A phenylalanine sits at the very tip of the target chain, just past a helix of mostly hydrophobic and positively charged residues. The target is the addiction module toxin RelE from Fusobacterium, and its partner is a 78-residue minibinder. All structures and outcomes here are computed predictions, untested by experiment.

Target sequence: MKIEFIYSKRADKFFDKHTNLKEEFEKNLISYFKGNRNVDIKSLQGLNIPIYRMRLGTYRIIFTRKNVDIIIIYTVDAGNRGKIYNNIKNIKKNLKF

Starting binder: MREEDKEFLEDIYHAFKRYFRAKGNYKAAEALERFYEEMMRGNYSRALNALAEMLEHARNELQREIVFNLMFFVDMVQ

A model of the two together, with the target as the first chain:
């Protein structure tokens, strides 16, 4: 059985710089969907499509499982507290009404 | 949540609510309000459900980025 991983533009850009992390992320995903619960994955109780968050080291990945064969990766962030605060502050500062 | 997290969330909530309403995305603004209320009550699972609903109404990359960063914020304060 082969799972296809589809990466957003943002996720592709990140993982191009972190190839070993990409391999670990995909390995953990495959393991999780085979029943291993030693990975830090949380289901975000979605409405129509299940949304998941994986913690991997200092990184966080938001993804969904479209079907049994396809996983779509939406975004990745290096999620320490200061970075999260600063990212949100920057978005707020640059809002255009 | 820590008091500093609550103060930060209140500030960004008002800014983002104003933005979504200014863009006419009232469904996302309503979901954001539910998110804020559940966060202040400490109901983080319900807050995440509100963010998932908010994501369904996001209309562009910036609006989705707001939602994803709010999801990261919830993960941070837990």
């Amino acid at each position: 059985m082969k799972i296809e991983f589809i990466y957003s533009k943002r996720a592709d850009k990140f993982f191009d710089k972190h190839t070993n992390l990409k391999e670990e992320f995909e390995k953990n995903l495959i393991s999780y969907f085979k029943g291993n619960r030693n990975v830090d994955i949380k289901s975000l109780q979605g409405l129509n499509i299940p949304i998941y968050r994986m913690r991997l080291g200092t990184y966080r990945i938001i993804f969904t499982r479209k079907n049994v064969d396809i996983i779509i990766i939406y975004t990745v962030d290096a999620g320490n507290r200061g970075k999260i605060y600063n990212n949100i502050k920057n978005i707020k500062k640059n809002l255009k009404f | 949540m820590r008091e500093e997290d609550k103060e930060f969330l209140e500030d960004i909530y008002h800014a983002f609510k104003r933005y979504f309403r200014a863009k006419g995305n009232y469904k996302a603004a309503e979901a954001l309000e539910r998110f804020y209320e559940e966060m202040m009550r400490g109901n983080y699972s319900r807050a995440l459900n509100a963010l998932a609903e908010m994501l369904e109404h996001a209309r562009n990359e910036l609006q989705r980025e707001i939602v994803f960063n709010l999801m990261f914020f919830v993960d941070m304060v837990q």

Each mutant is made from the best design so far, the baseline, and compared with it. Mutations are always in the binder.

## Arginine at 52

Arginine in place of Ala52: keep, cut, or indifferent? Cut; predicted binding worsens greatly. This helix 3 alanine has no steady target contact, and the mutant cannot be placed on the target with confidence. A long, charged side chain may not fit here.

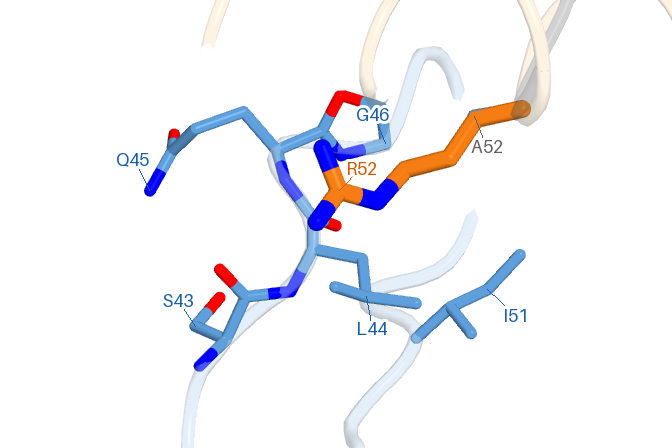
Arginine (orange) in place of Ala52 (gray), laid onto the baseline's pose, with target Leu44, Gln45 and Ile51 in blue. Dashes in these pictures mark polar contacts in a single prediction; only those that persist from model to model count as bonds in the text.

## Serine at 22

Does serine in place of Ala22 loosen the binder's hold? No, the predicted hold is firmer, and this becomes the baseline. In helix 1, alanine rests against the target's terminal Phe97, which serine only grazes. The gain may arise elsewhere, as binder Asn49 and Glu56 add hydrogen bonds to the target's backbone.

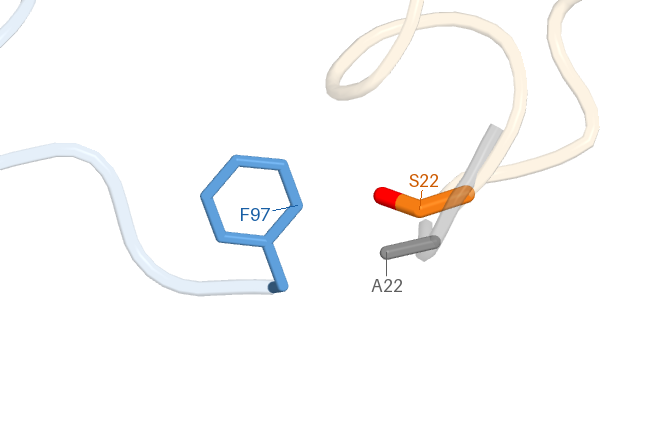
Serine in place of Ala22, with target Phe97.

## Leucine at 57

With leucine in place of His57, does binding drop? No, it is predicted to hold steady, and the baseline stays. Leucine in helix 3 settles against target Leu47, which histidine hardly reaches, but binder Lys23 stops leaning on target Phe97.

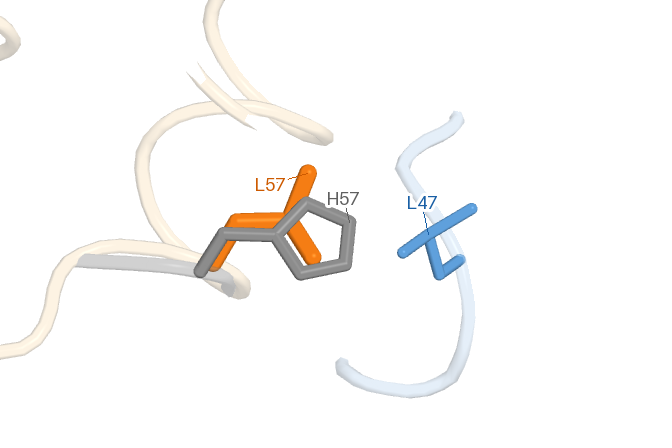
Leucine in place of His57, with target Leu47.

## Leucine at 56, tyrosine at 72

Leucine in place of Glu56, with tyrosine in place of Phe72: helpful, harmful, or neutral? Harmful, by prediction. Leucine cannot make glutamate's hydrogen bonds to the target loop from Leu47 to Ile49. Tyrosine in helix 4 keeps target Arg60 and Ile62 but leaves Ile84. Either mutation could be responsible.

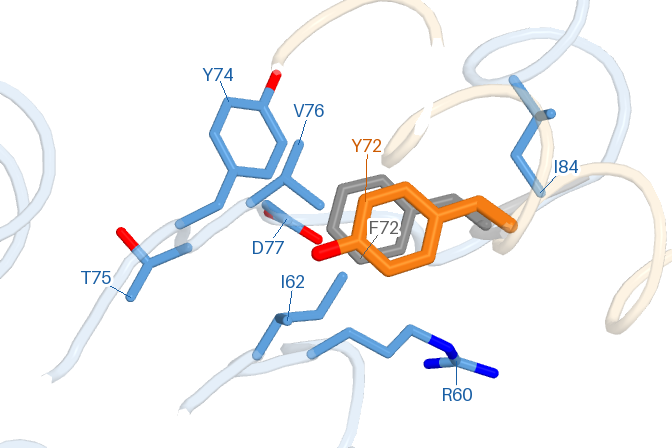
Tyrosine in place of Phe72, with target Arg60, Ile62, Tyr74 and Ile84.

## Leucine at 65

Would the mutant with leucine in place of Glu65 outcompete the baseline? Plausibly not; they are modelled as evenly matched, so glutamate stays. Leucine in helix 4 gives up a salt bridge to target Arg10 but lies against both Arg10 and Ile91, suggesting the charge is dispensable.

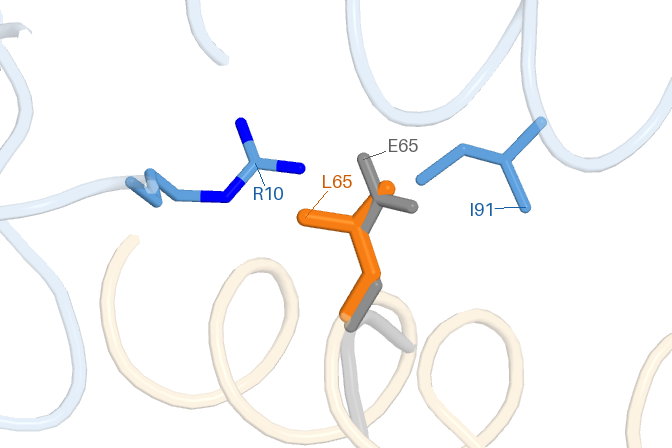
Leucine in place of Glu65, with target Arg10 and Ile91.

## Methionine at 48

Is methionine in place of Leu48 a gain or a loss? A predicted loss. This helix 3 position keeps target Leu44 but loses Lys42, while binder Glu56 drops hydrogen bonds to target Leu47 and Asn48. The more flexible side chain may seat the helix differently against that loop.

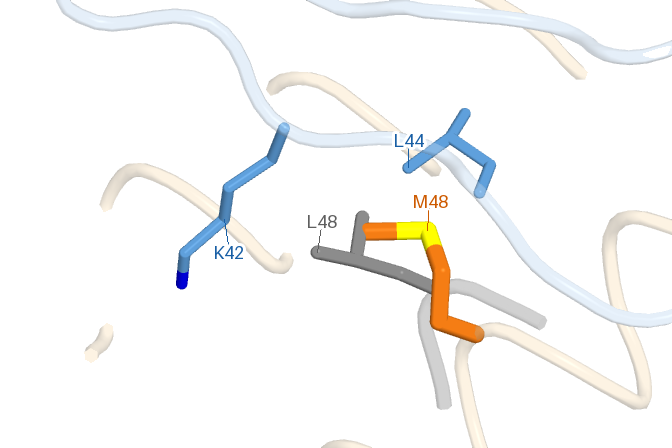
Methionine in place of Leu48, with target Lys42 and Leu44.

## Glutamate at 11, asparagine at 16

Glutamate in place of Asp11, with asparagine in place of Phe16: keep or cut? Cut; modelled binding is far worse. Glutamate preserves the salt bridge to target Lys92. Phenylalanine in helix 1 covers target Ile88, Ile91, Lys92 and Leu95, whereas asparagine only brushes Leu95. The missing ring is the likelier cause, though this pair cannot prove it.

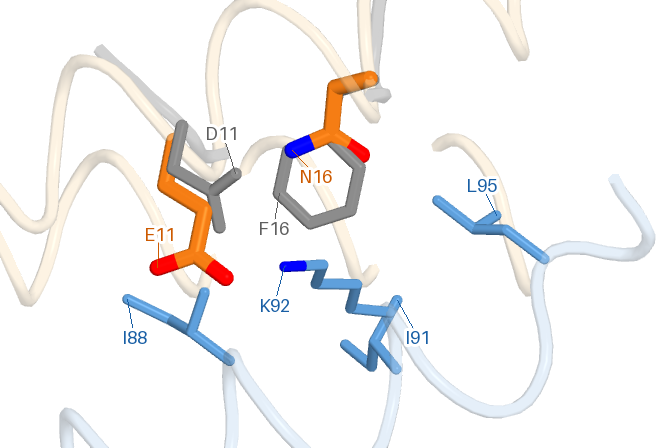
Asparagine in place of Phe16 and glutamate in place of Asp11, with target Ile88, Ile91, Lys92 and Leu95.

## Leucine at 8

Does leucine in place of Phe8 weaken the hold? No, the computed hold is firmer, and leucine is carried forward. It keeps target Tyr85 and Lys89 while releasing Ile88. The backbones of binder Glu4 and Asp5 gain hydrogen bonds to Tyr85, so a smaller side chain may let helix 1 settle closer.

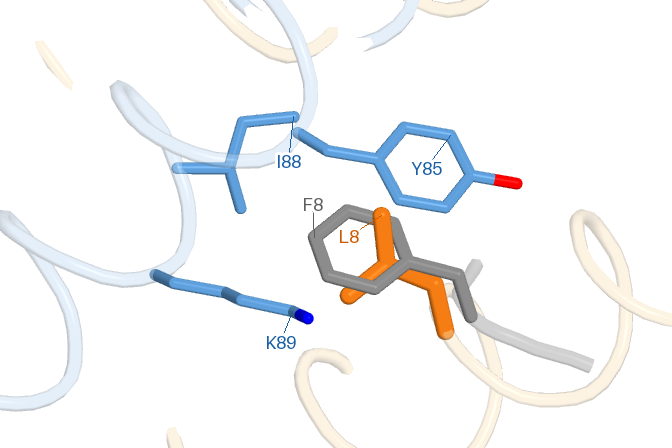
Leucine in place of Phe8, with target Tyr85, Ile88 and Lys89.

## Tryptophan at 65

Judge tryptophan in place of Glu65: does binding drop? Yes, it is predicted to drop. Tryptophan touches target Arg10 and Ile91 but forfeits the Arg10 salt bridge and a hydrogen bond to target Tyr74. Since uncharged leucine is tolerated here, bulk seems the likelier problem.

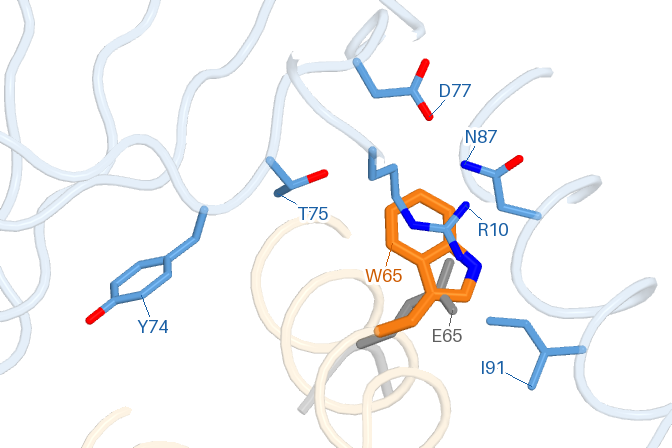
Tryptophan in place of Glu65, with target Arg10, Tyr74 and Ile91.

## Glutamine at 16

Does glutamine in place of Phe16 help, hurt, or do neither? It hurts predicted binding badly. The ring's contacts with target Ile88, Ile91, Lys92 and Leu95 vanish, and glutamine finds no lasting partner. A polar amide appears ill suited to this largely hydrophobic patch.

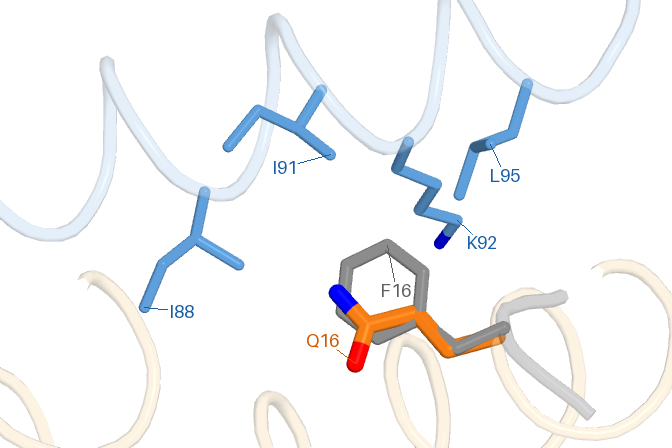
Glutamine in place of Phe16, with target Ile88, Ile91, Lys92 and Leu95.

## Glycine at 11, glutamine at 64

Would glycine in place of Asp11, with glutamine in place of Arg64, beat the baseline? Yes, the pair is expected to, and both are carried forward. Glycine surrenders the salt bridge to target Lys92. Glutamine just reaches target Ile73, where arginine has no steady contact. These changes hardly explain the gain, though binder Ala52, Met71 and Phe73 add contacts with target Leu44, Arg53 and Ile84, respectively.

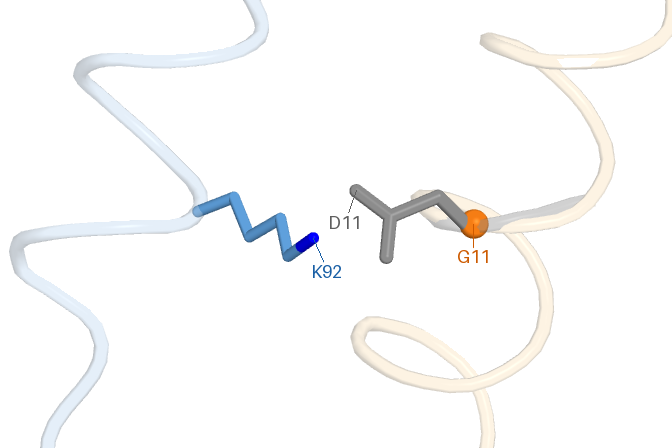
Glycine in place of Asp11, with target Lys92.

## Leucine at 73

Is leucine in place of Phe73 a gain or a loss? Seemingly neither; the prediction is a wash, and phenylalanine stays. From helix 4, leucine retains target Ile84 and Ile88 and adds Tyr85, suggesting that hydrophobic cover here needs no ring.

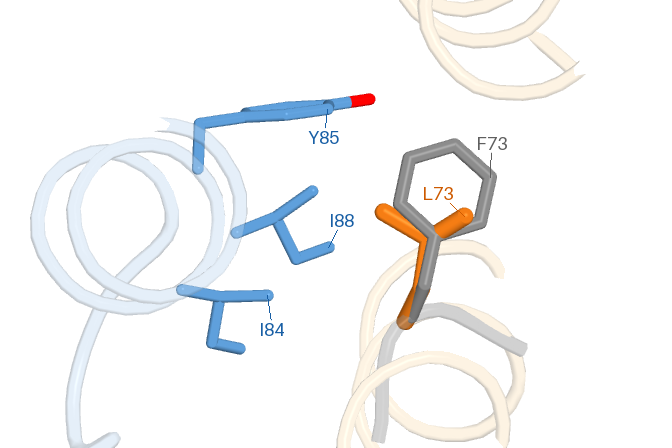
Leucine in place of Phe73, with target Ile84, Tyr85 and Ile88.

## Aspartate at 65, methionine at 66

Aspartate in place of Glu65, with methionine in place of Ile66: keep, cut, or indifferent? Indifferent; predicted binding is flat, and the baseline stands. Aspartate trades a hydrogen bond to target Tyr74 for a salt bridge to Arg10, while position 66 shifts from target Ile91 to Leu95. The exchanges may balance.

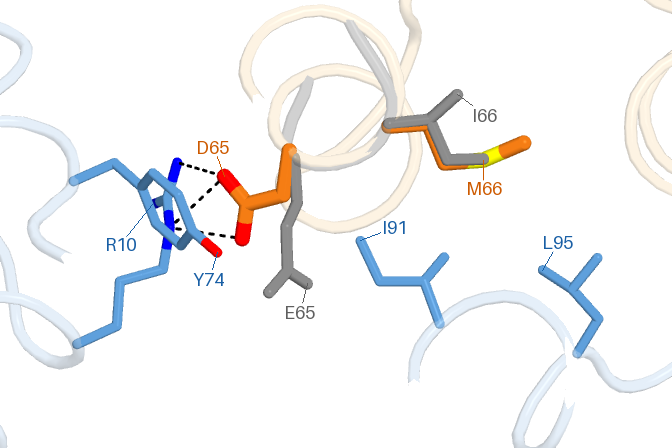
Aspartate in place of Glu65 and methionine in place of Ile66, with target Arg10, Tyr74, Ile91 and Leu95.

## Glutamine at 76

Does glutamine in place of Met76 reduce the hold? Yes, the modelled hold is reduced. Methionine in helix 4 nestles against target Arg81, Ile84 and Tyr85. Glutamine adds a backbone hydrogen bond to Arg81 but loses Tyr85, whose ring probably prefers a nonpolar neighbor.

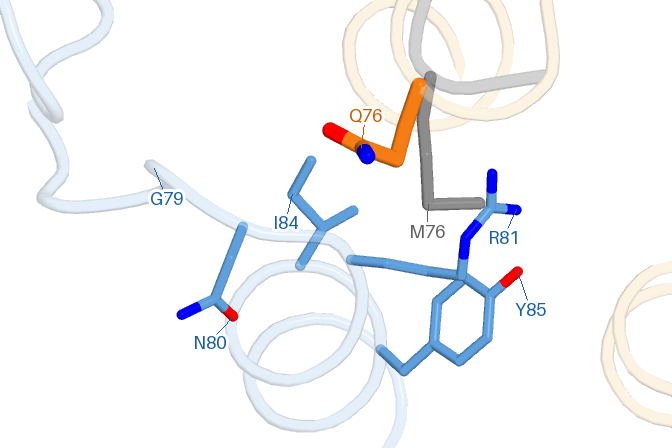
Glutamine in place of Met76, with target Arg81, Ile84 and Tyr85.

## Phenylalanine at 69

With phenylalanine in place of Asn69, does binding fall? Yes, predicted binding falls steeply. The ring touches target Tyr74, Ile88 and Ile91 but cannot make asparagine's hydrogen bond to Tyr74. Contacts at the binder's N-terminus also disappear, so extra bulk on helix 4 may shift the interface.

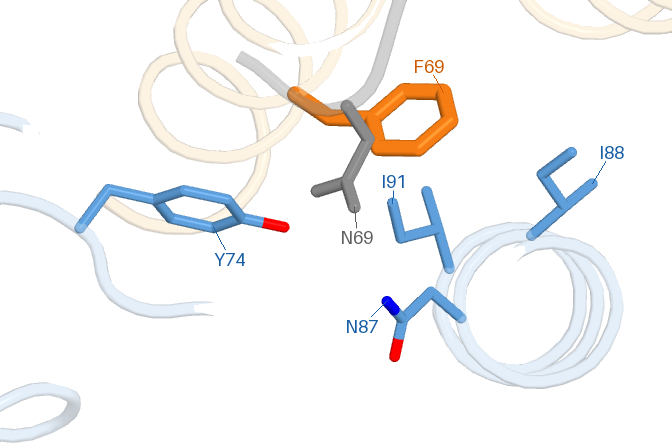
Phenylalanine in place of Asn69, with target Tyr74, Ile88 and Ile91.

## Isoleucine at 16

Isoleucine in place of Phe16: helpful, harmful, or neutral? Very harmful to predicted binding. Isoleucine loses target Ile88, Ile91 and Lys92 and scarcely meets Leu95. Being hydrophobic seems insufficient without the reach and breadth of the ring.

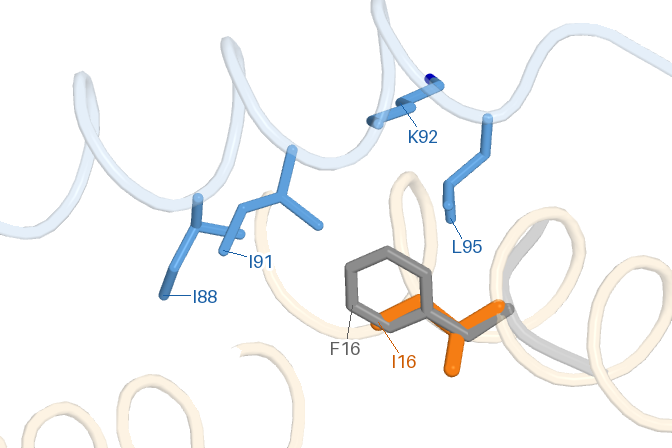
Isoleucine in place of Phe16, with target Ile88, Ile91, Lys92 and Leu95.

## Serine at 2, leucine at 68

Would serine in place of Arg2, with leucine in place of Phe68, outcompete the baseline? No, the pair is expected to lose by a wide margin. Serine in the opening loop removes a like charge near target Arg81, but also the contact with it. Leucine in helix 4 keeps target Ile62 and Tyr74 and swaps Ile73 for Thr75. The two effects cannot be separated.

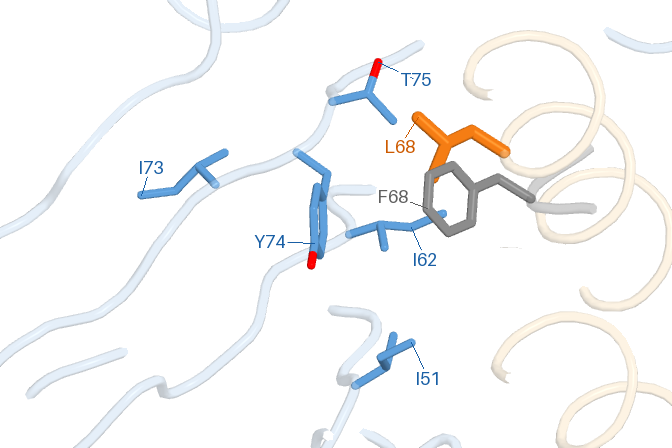
Leucine in place of Phe68, with target Ile62, Ile73, Tyr74 and Thr75.

## Phenylalanine at 51

Is phenylalanine in place of Leu51 a gain or a loss? A large predicted loss. This helix 3 leucine makes no steady target contact, and the ring merely skims target Leu47. Binder Phe16 slips off target Ile88 and Lys92, hinting that the added bulk disturbs the binder's own helix packing.

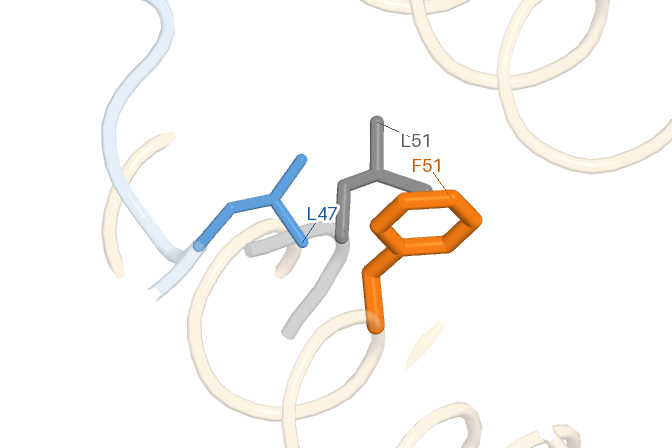
Phenylalanine in place of Leu51, with target Leu47.

## What the target wants

The best design has leucine in place of Phe8, glycine in place of Asp11, serine in place of Ala22 and glutamine in place of Arg64. It is predicted to bind far better than the start, with a confidently modelled interface.

Final binder: MREEDKELLEGIYHAFKRYFRSKGNYKAAEALERFYEEMMRGNYSRALNALAEMLEHARNELQQEIVFNLMFFVDMVQ

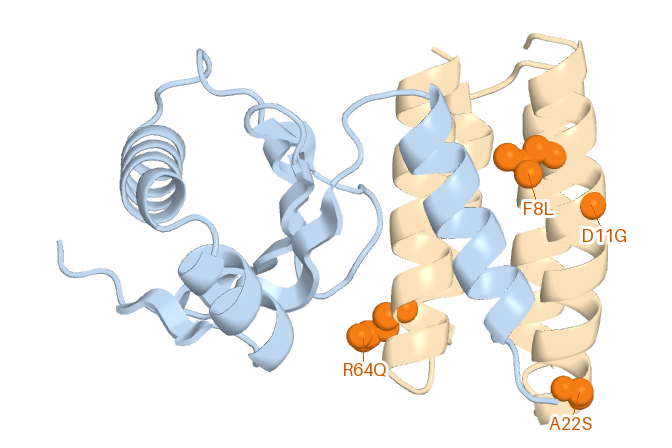
The final complex, with the target pale blue, the binder pale orange and side chains that differ from the start as orange spheres.

The predictions favor hydrophobic cover along the target helix from Ile84 to Lys92. Binder Phe16 is the clearest anchor, and neither a polar amide nor isoleucine replaces it. Elsewhere on the binder, they favor leucine over phenylalanine at 8, methionine over glutamine at 76, and either phenylalanine or leucine at 73.

Facing the target's strands, they favor the binder's small, hydrogen-bonding Asn69. Binder Phe68 and Phe72 seem worth keeping, as does Glu56 beside the target loop, though each is changed only in a pair. Leucine is preferred to methionine at binder position 48.

The salt bridges from binder positions 11 and 65 appear optional. What the predictions repeatedly disfavor is added bulk at binder positions 51, 52, 65 and 69, even where the larger side chain touches more of the target.